Client: What surface of the target does the binder cover?

Consultant: A mostly helical face of a carrier domain-containing protein from Amycolatopsis, where hydrophobic side chains lie among charged ones. The binder lays its strands across it.

Client: Here is the target: MGQNPSMAADGSEYVDEIKALVCETFDVDPDTIDENTPFAEMGVDSRRRVRLLATVEVEFGIDIDLDELDRLVDIRGAATVLAEAVESGAKPRKRGLPGFLRRNRLS

And the starting binder: QPSSIYEYEVDLYIYEGGEVTFREGTAILPPPSPDARITIKLDDGEEISLNRDYRYKRKDNVIKLTREREGKTYTFYLVLVKELVQ

Modelled complex:
Amino acid sequence: MGQNPSMAADGSEYVDEIKALVCETFDVDPDTIDENTPFAEMGVDSRRRVRLLATVEVEFGIDIDLDELDRLVDIRGAATVLAEAVESGAKPRKRGLPGFLRRNRLS
Amino acid sequence: QPSSIYEYEVDLYIYEGGEVTFREGTAILPPPSPDARITIKLDDGEEISLNRDYRYKRKDNVIKLTREREGKTYTFYLVLVKELVQ
């Protein structure tokens, strides 16, 4: 019963980037919080969580289910949601590809 | 007094793959239905009208609308802030 590899998306690889995004978006001093600090304590209320969701979708070029809003309660939660969306087949990095500008020189 | 239309102050987040734009305005939301038309009048005077060519999902006071047009995906998040009908 050694099946312990949560290769399930745990978000760890996105925590630093999500932290930077959150702090920049909401003008929060990154030295005053960590990935488990509740967004509510950072002045990120329910309306601002919607902005965060949209910002994450744009930054990572990914579609995230609106039902995930309830999980956007701290940086780790947001990073976990993102990791799960990436793993479920939403292709990462497609947002940064210039192909939608009808420029396929780098494709 | 029941009304077939609901009018709200909304926060609107719009993007089409590049950048999130924040707008404020007023939205007219009919009762939810497959045929619902949503009209958004932005504070700068621009009007957005979404007919049956969008995907709709609502969670609490947040509505996500997605429309594909000319190979591009446009996403609108509406946050219902305040009901204006008294």

Consultant: All the structures and binding effects we discuss come from computation, not experiment. Each trial is compared with the baseline, the best design so far.

Client: The first trial swaps the binder's K57L and K64Y.

Consultant: Predicted binding is far weaker. In the baseline, K57 forms salt bridges with the target's D65 and D67, while K64 pairs with its E57 and D63 and hydrogen-bonds to the backbone of its I64. The variant has no reliable pose, but removing positive charge opposite those acids is a plausible cause.

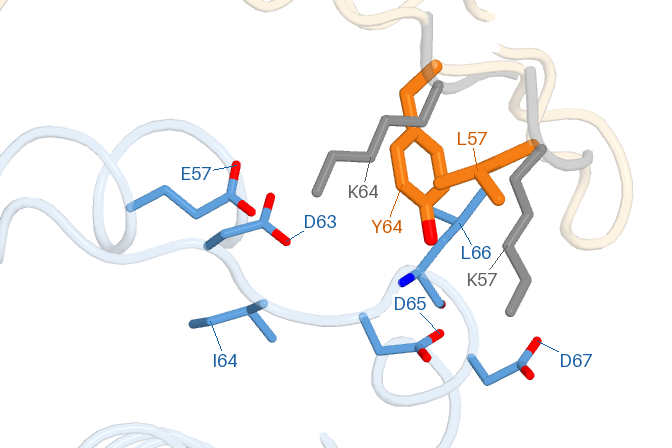
K57L and K64Y near target E57, D63, D65 and D67, with old side chains gray, new ones orange and target residues blue. Only one of the repeated predictions is pictured each time, with dashes for its possible hydrogen bonds; the text goes by what most predictions agree on, which may be fewer bonds.

Client: What about K59Y with V62Y?

Consultant: That comes out far behind in the prediction, again with no dependable placement. K59 normally pairs with the target's D70, and V62 nestles against its V50, L66 and L69. Tyrosines may forfeit the charge pair and crowd that hydrophobic patch.

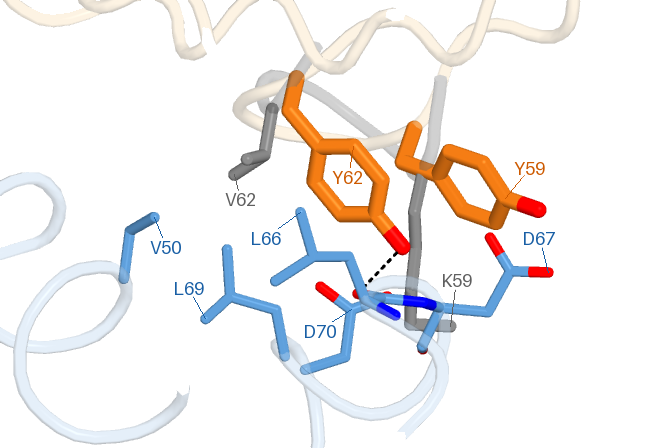
K59Y and V62Y beside target V50, L66, L69 and D70.

Client: And V62I with K64I?

Consultant: It is a much poorer predicted binder, and its position is uncertain. Isoleucine adds little bulk at 62, but at 64 it cannot make lysine's salt bridges. I suspect the latter, though the swaps are not separated.

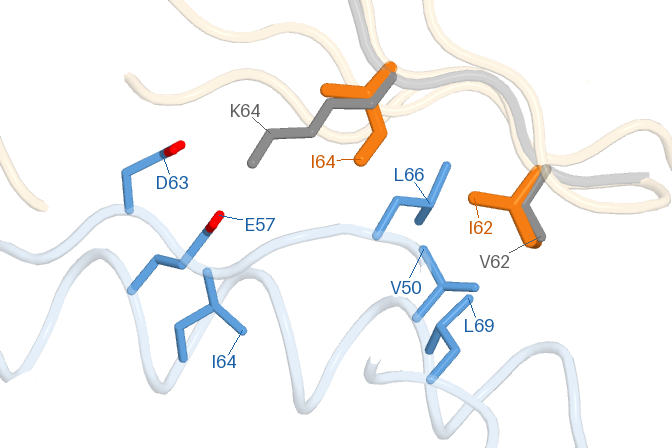
V62I and K64I with target V50, E57, D63 and L66.

Client: How do Y13W and Y15F fare, on the first strand?

Consultant: They are expected to reduce affinity. Y13 rests on the target's V50 and R51, while tryptophan keeps only R51. Y15 lies along the target's A54, E57 and V58, hydrogen-bonding to E57, while phenylalanine meets V58 and R93 in a shifted pose. Either change could contribute.

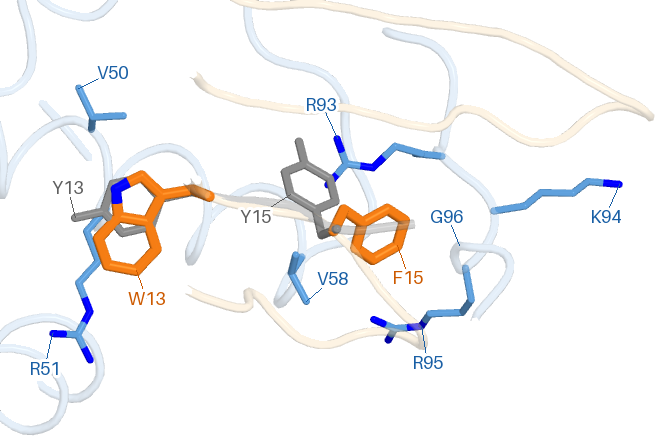
Y13W and Y15F near target V50, R51, V58 and R93.

Client: Next is Y15R with Y77S.

Consultant: Predicted binding is weaker. Arginine still lies against the target's E57 and V58 and hydrogen-bonds to the backbone of its I62. However, Y77 covers the target's V50, L53, A54, E57 and L66 and hydrogen-bonds to E57, whereas serine only grazes V50. Losing that broad cover probably hurts.

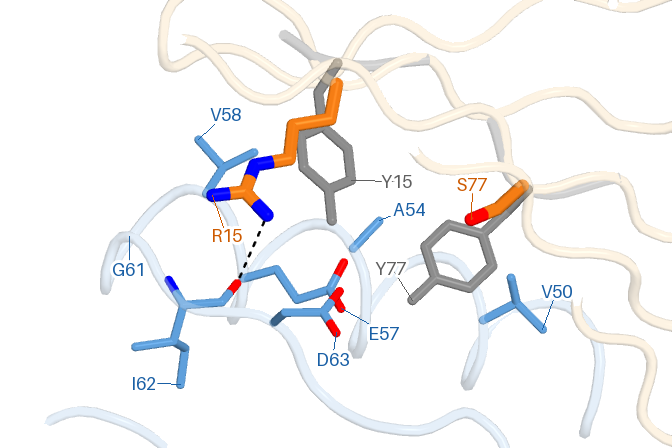
Y15R and Y77S with target V50, A54, E57, V58 and I62.

Client: What happens with Y13F and E19K?

Consultant: Predicted binding is about the same, so the baseline stands. Despite a shift in pose, phenylalanine keeps the contacts with the target's V50 and R51, suggesting the hydroxyl is dispensable. Binder position 19, in a loop, only brushes the target's V58 with either charge.

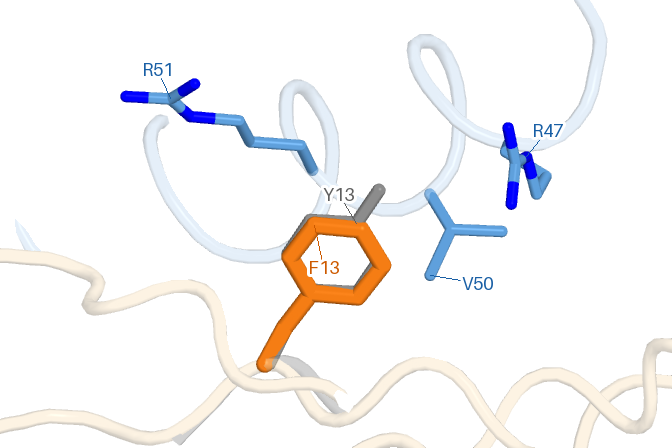
Y13F beside target R47, V50 and R51.

Client: And E19D with K57A?

Consultant: The pair comes out behind in the prediction. Position 19 stays peripheral, but alanine at 57 gives up the salt bridges to the target's D65 and D67 and hardly reaches its L66. That likely outweighs any relief as the binder's D60 moves away from the like-charged D70 on the target.

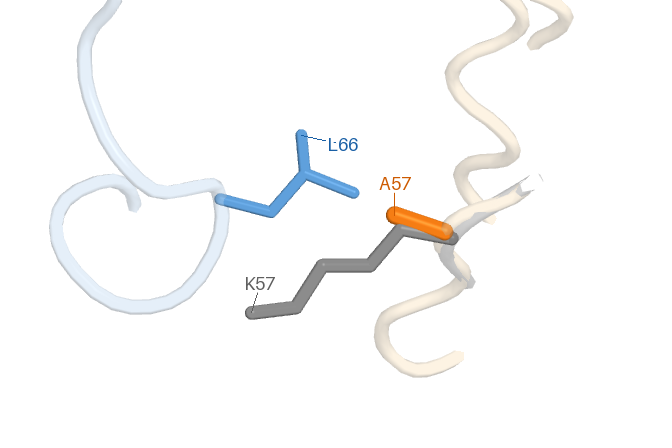
K57A beside target L66.

Client: What do Y15A and A36G do?

Consultant: Expected affinity is essentially unchanged, and neither is kept. Alanine abandons the tyrosine's contacts, and loop position 36 has no steady partner either way. The binder shifts: Y13 trades the target's V50 and R51 for A54, and the binder's E9 and D11 gain salt bridges to the target's R47 and R51, respectively. These may compensate, so Y15 appears replaceable.

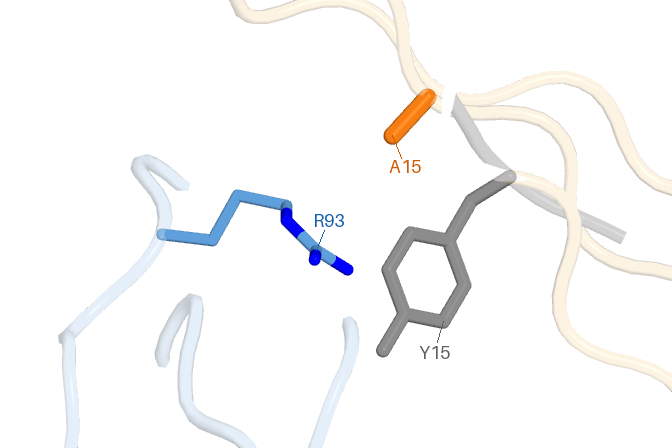
Y15A near target R93.

Client: Now K57N with K64R.

Consultant: This is expected to be a far weaker binder, and no trustworthy pose emerges. Asparagine removes the charge facing the target's D65 and D67. Arginine retains the charge at 64, but its broader tip may fit poorly between the target's E57 and D63.

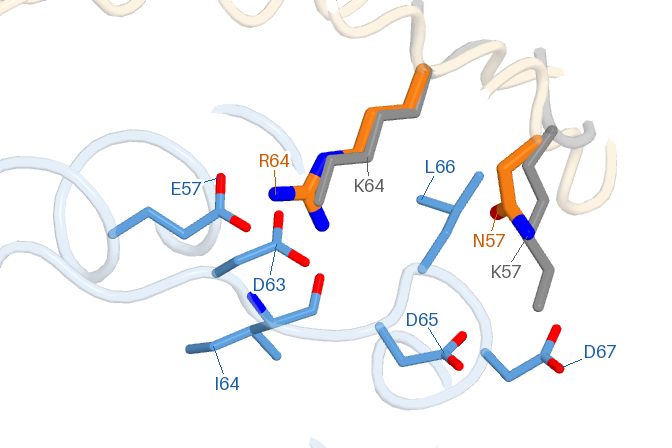
K57N and K64R with target E57, D63, D65 and D67.

Client: How about E19R and V81N?

Consultant: They make a poorer predicted binder. Position 19 still only skims the target's V58. Like valine, asparagine at 81 leans on the target's R47, and it even adds a hydrogen bond. The pose moves, but the contacts do not explain the decline.

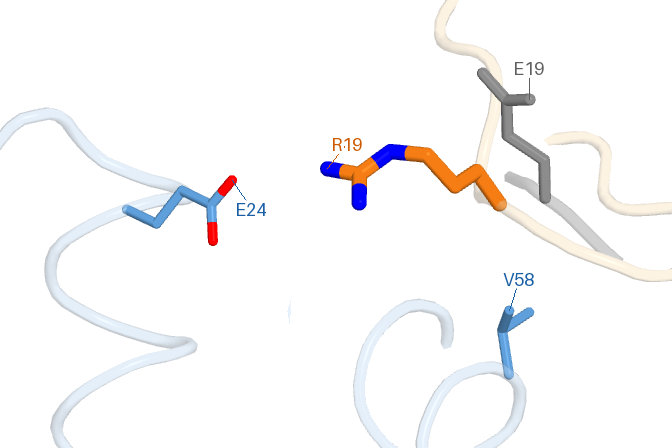
E19R with target E24 and V58.

Client: And V62A with K64L?

Consultant: Predicted binding is much weaker. Alanine scarcely reaches the target's V50, L66 and L69, and leucine loses all of K64's polar contacts. The binder shifts, with Y13 leaving the target's V50 and Y74 picking up its L97. Hydrophobic fit and charge pairing seem to suffer together.

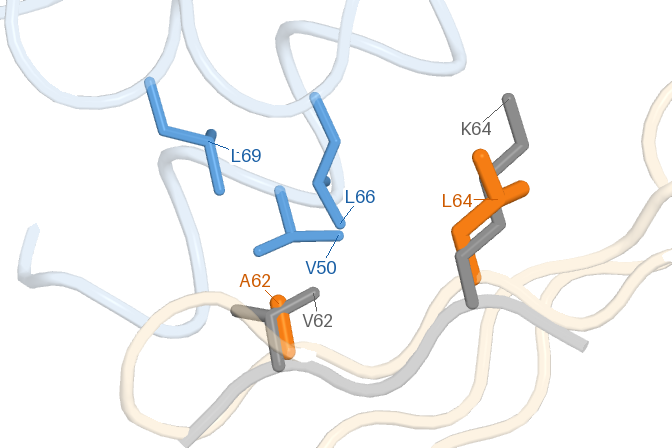
V62A and K64L near target V50, L66 and L69.

Client: What of Y15F with K57R?

Consultant: These swaps are expected to reduce affinity. Phenylalanine keeps the target's A54 and V58 but loses E57, against which the binder's Y77 also stops resting. Arginine pairs with the target's D65, dropping D67 and L66. Since Y15A is tolerated in another pairing, I lean toward arginine as the cause, though that is unproven.

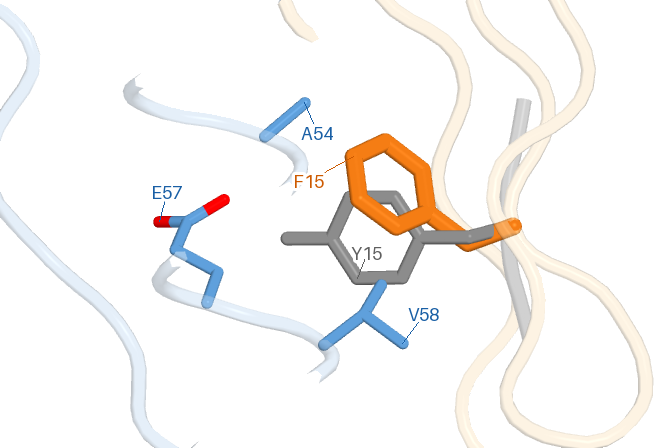
Y15F beside target A54, E57 and V58.

Client: Then K59R and Y77W?

Consultant: That design comes out behind in the prediction. Arginine pairs with the target's D67 as well as D70, but tryptophan loses Y77's contact with the target's L66 and its hydrogen bond to E57. The binder's Y15 also leaves the target's A54 and E57 as the pose shifts. The larger ring may disturb the fit.

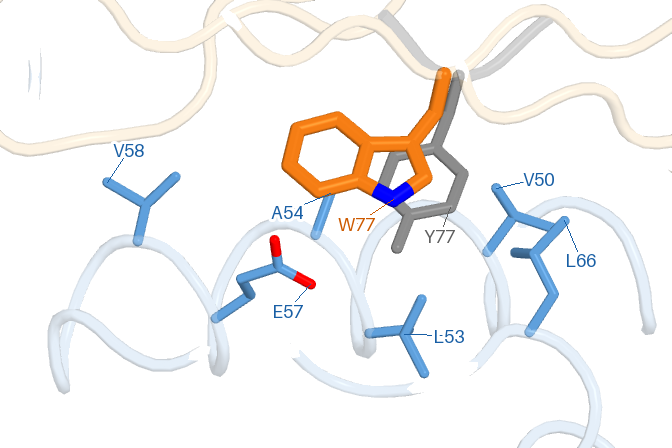
Y77W with target V50, L53, A54, E57 and L66.

Client: What about P31D and R67F?

Consultant: This is a better predicted binder, and it becomes the baseline. Neither loop position 31 nor strand position 67 has steady target contact before or after, so contacts do not account for it. The pose shifts, perhaps through an effect on the binder's own fold.

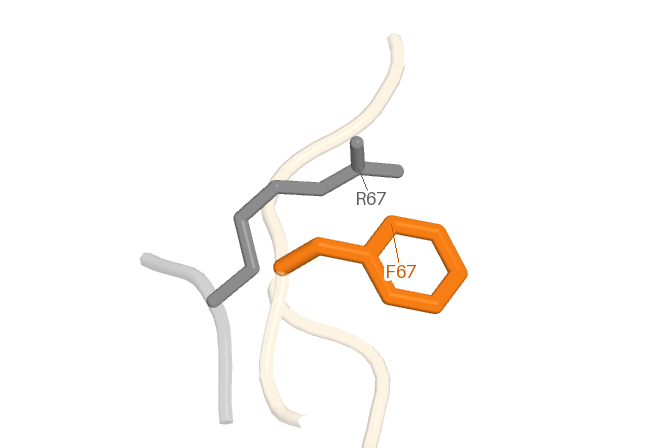
R67F, with no target residue close enough to draw.

Client: On that baseline, how do Y13K and K59L fare?

Consultant: Predicted binding is weaker, and the binder sits differently. Lysine at 13 leaves the target's V50 and R51 for a salt bridge with its E57 and contact with V58. Leucine at 59 keeps the target's L66 and L69 but cannot pair with D70. The new charge pair apparently fails to repay those losses.

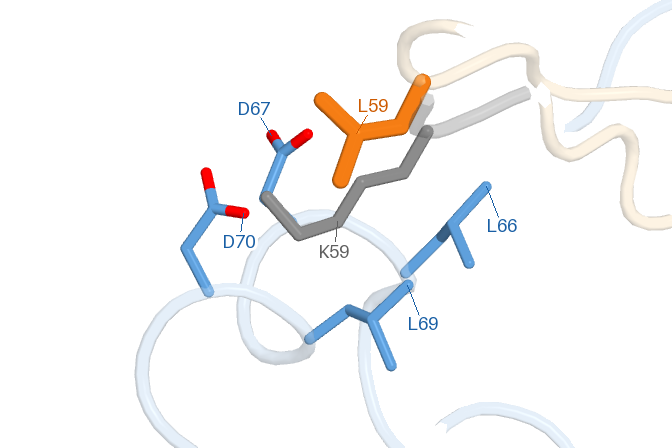
K59L with target L66, D67, L69 and D70.

Client: And F22E with T66I?

Consultant: They are expected to enhance affinity, and both are kept. Binder position 22 has no steady target contact either way, and isoleucine at 66 just grazes the target's D63, where threonine has no steady contact. As the pose shifts, the binder's R55 gains a salt bridge to D63 and Y13 reaches the target's R47. Those contacts may explain the gain, but neither swap can be credited alone.

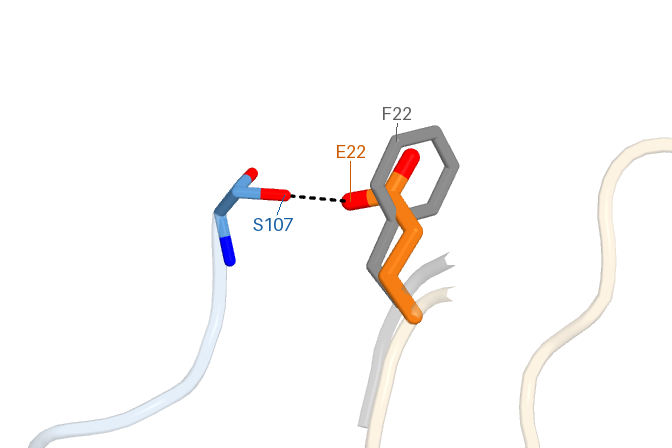
F22E with target S107.

Client: Which design is best overall?

Consultant: The one carrying F22E, P31D, T66I and R67F. Its predicted binding is far stronger than the start's, and its interface is modelled with confidence. Its sequence is: QPSSIYEYEVDLYIYEGGEVTEREGTAILPDPSPDARITIKLDDGEEISLNRDYRYKRKDNVIKLIFEREGKTYTFYLVLVKELVQ

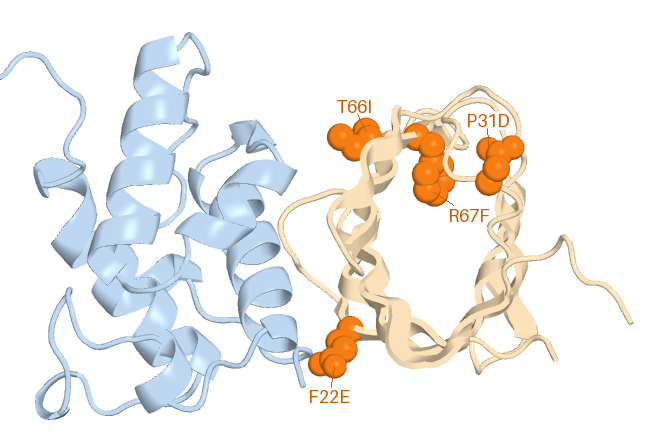
The final complex, target pale blue and binder pale orange, with side chains that differ from the start as orange spheres.

Client: So what does this target want from a binder?

Consultant: The predictions favor a snug hydrophobic center bordered by complementary charges. On the binder, that means valine at 62 against the target's V50 and L66, tyrosine at 77 across its V50, L53, A54 and E57, and tyrosine or phenylalanine at 13 against its V50 and R51. Position 15 appears more forgiving.

Around that center, they favor binder lysines at 57, 59 and 64, facing the target's acidic E57, D63, D65, D67 and D70. The binder's R55 adds to that pairing, and its D11 meets the target's R47.

Avoid replacing those lysines, even with arginine, or resizing positions 62 and 77, bearing in mind that every swap is tested with a partner. The predicted gains come from leaving these contact residues in place and changing positions with little or no direct contact.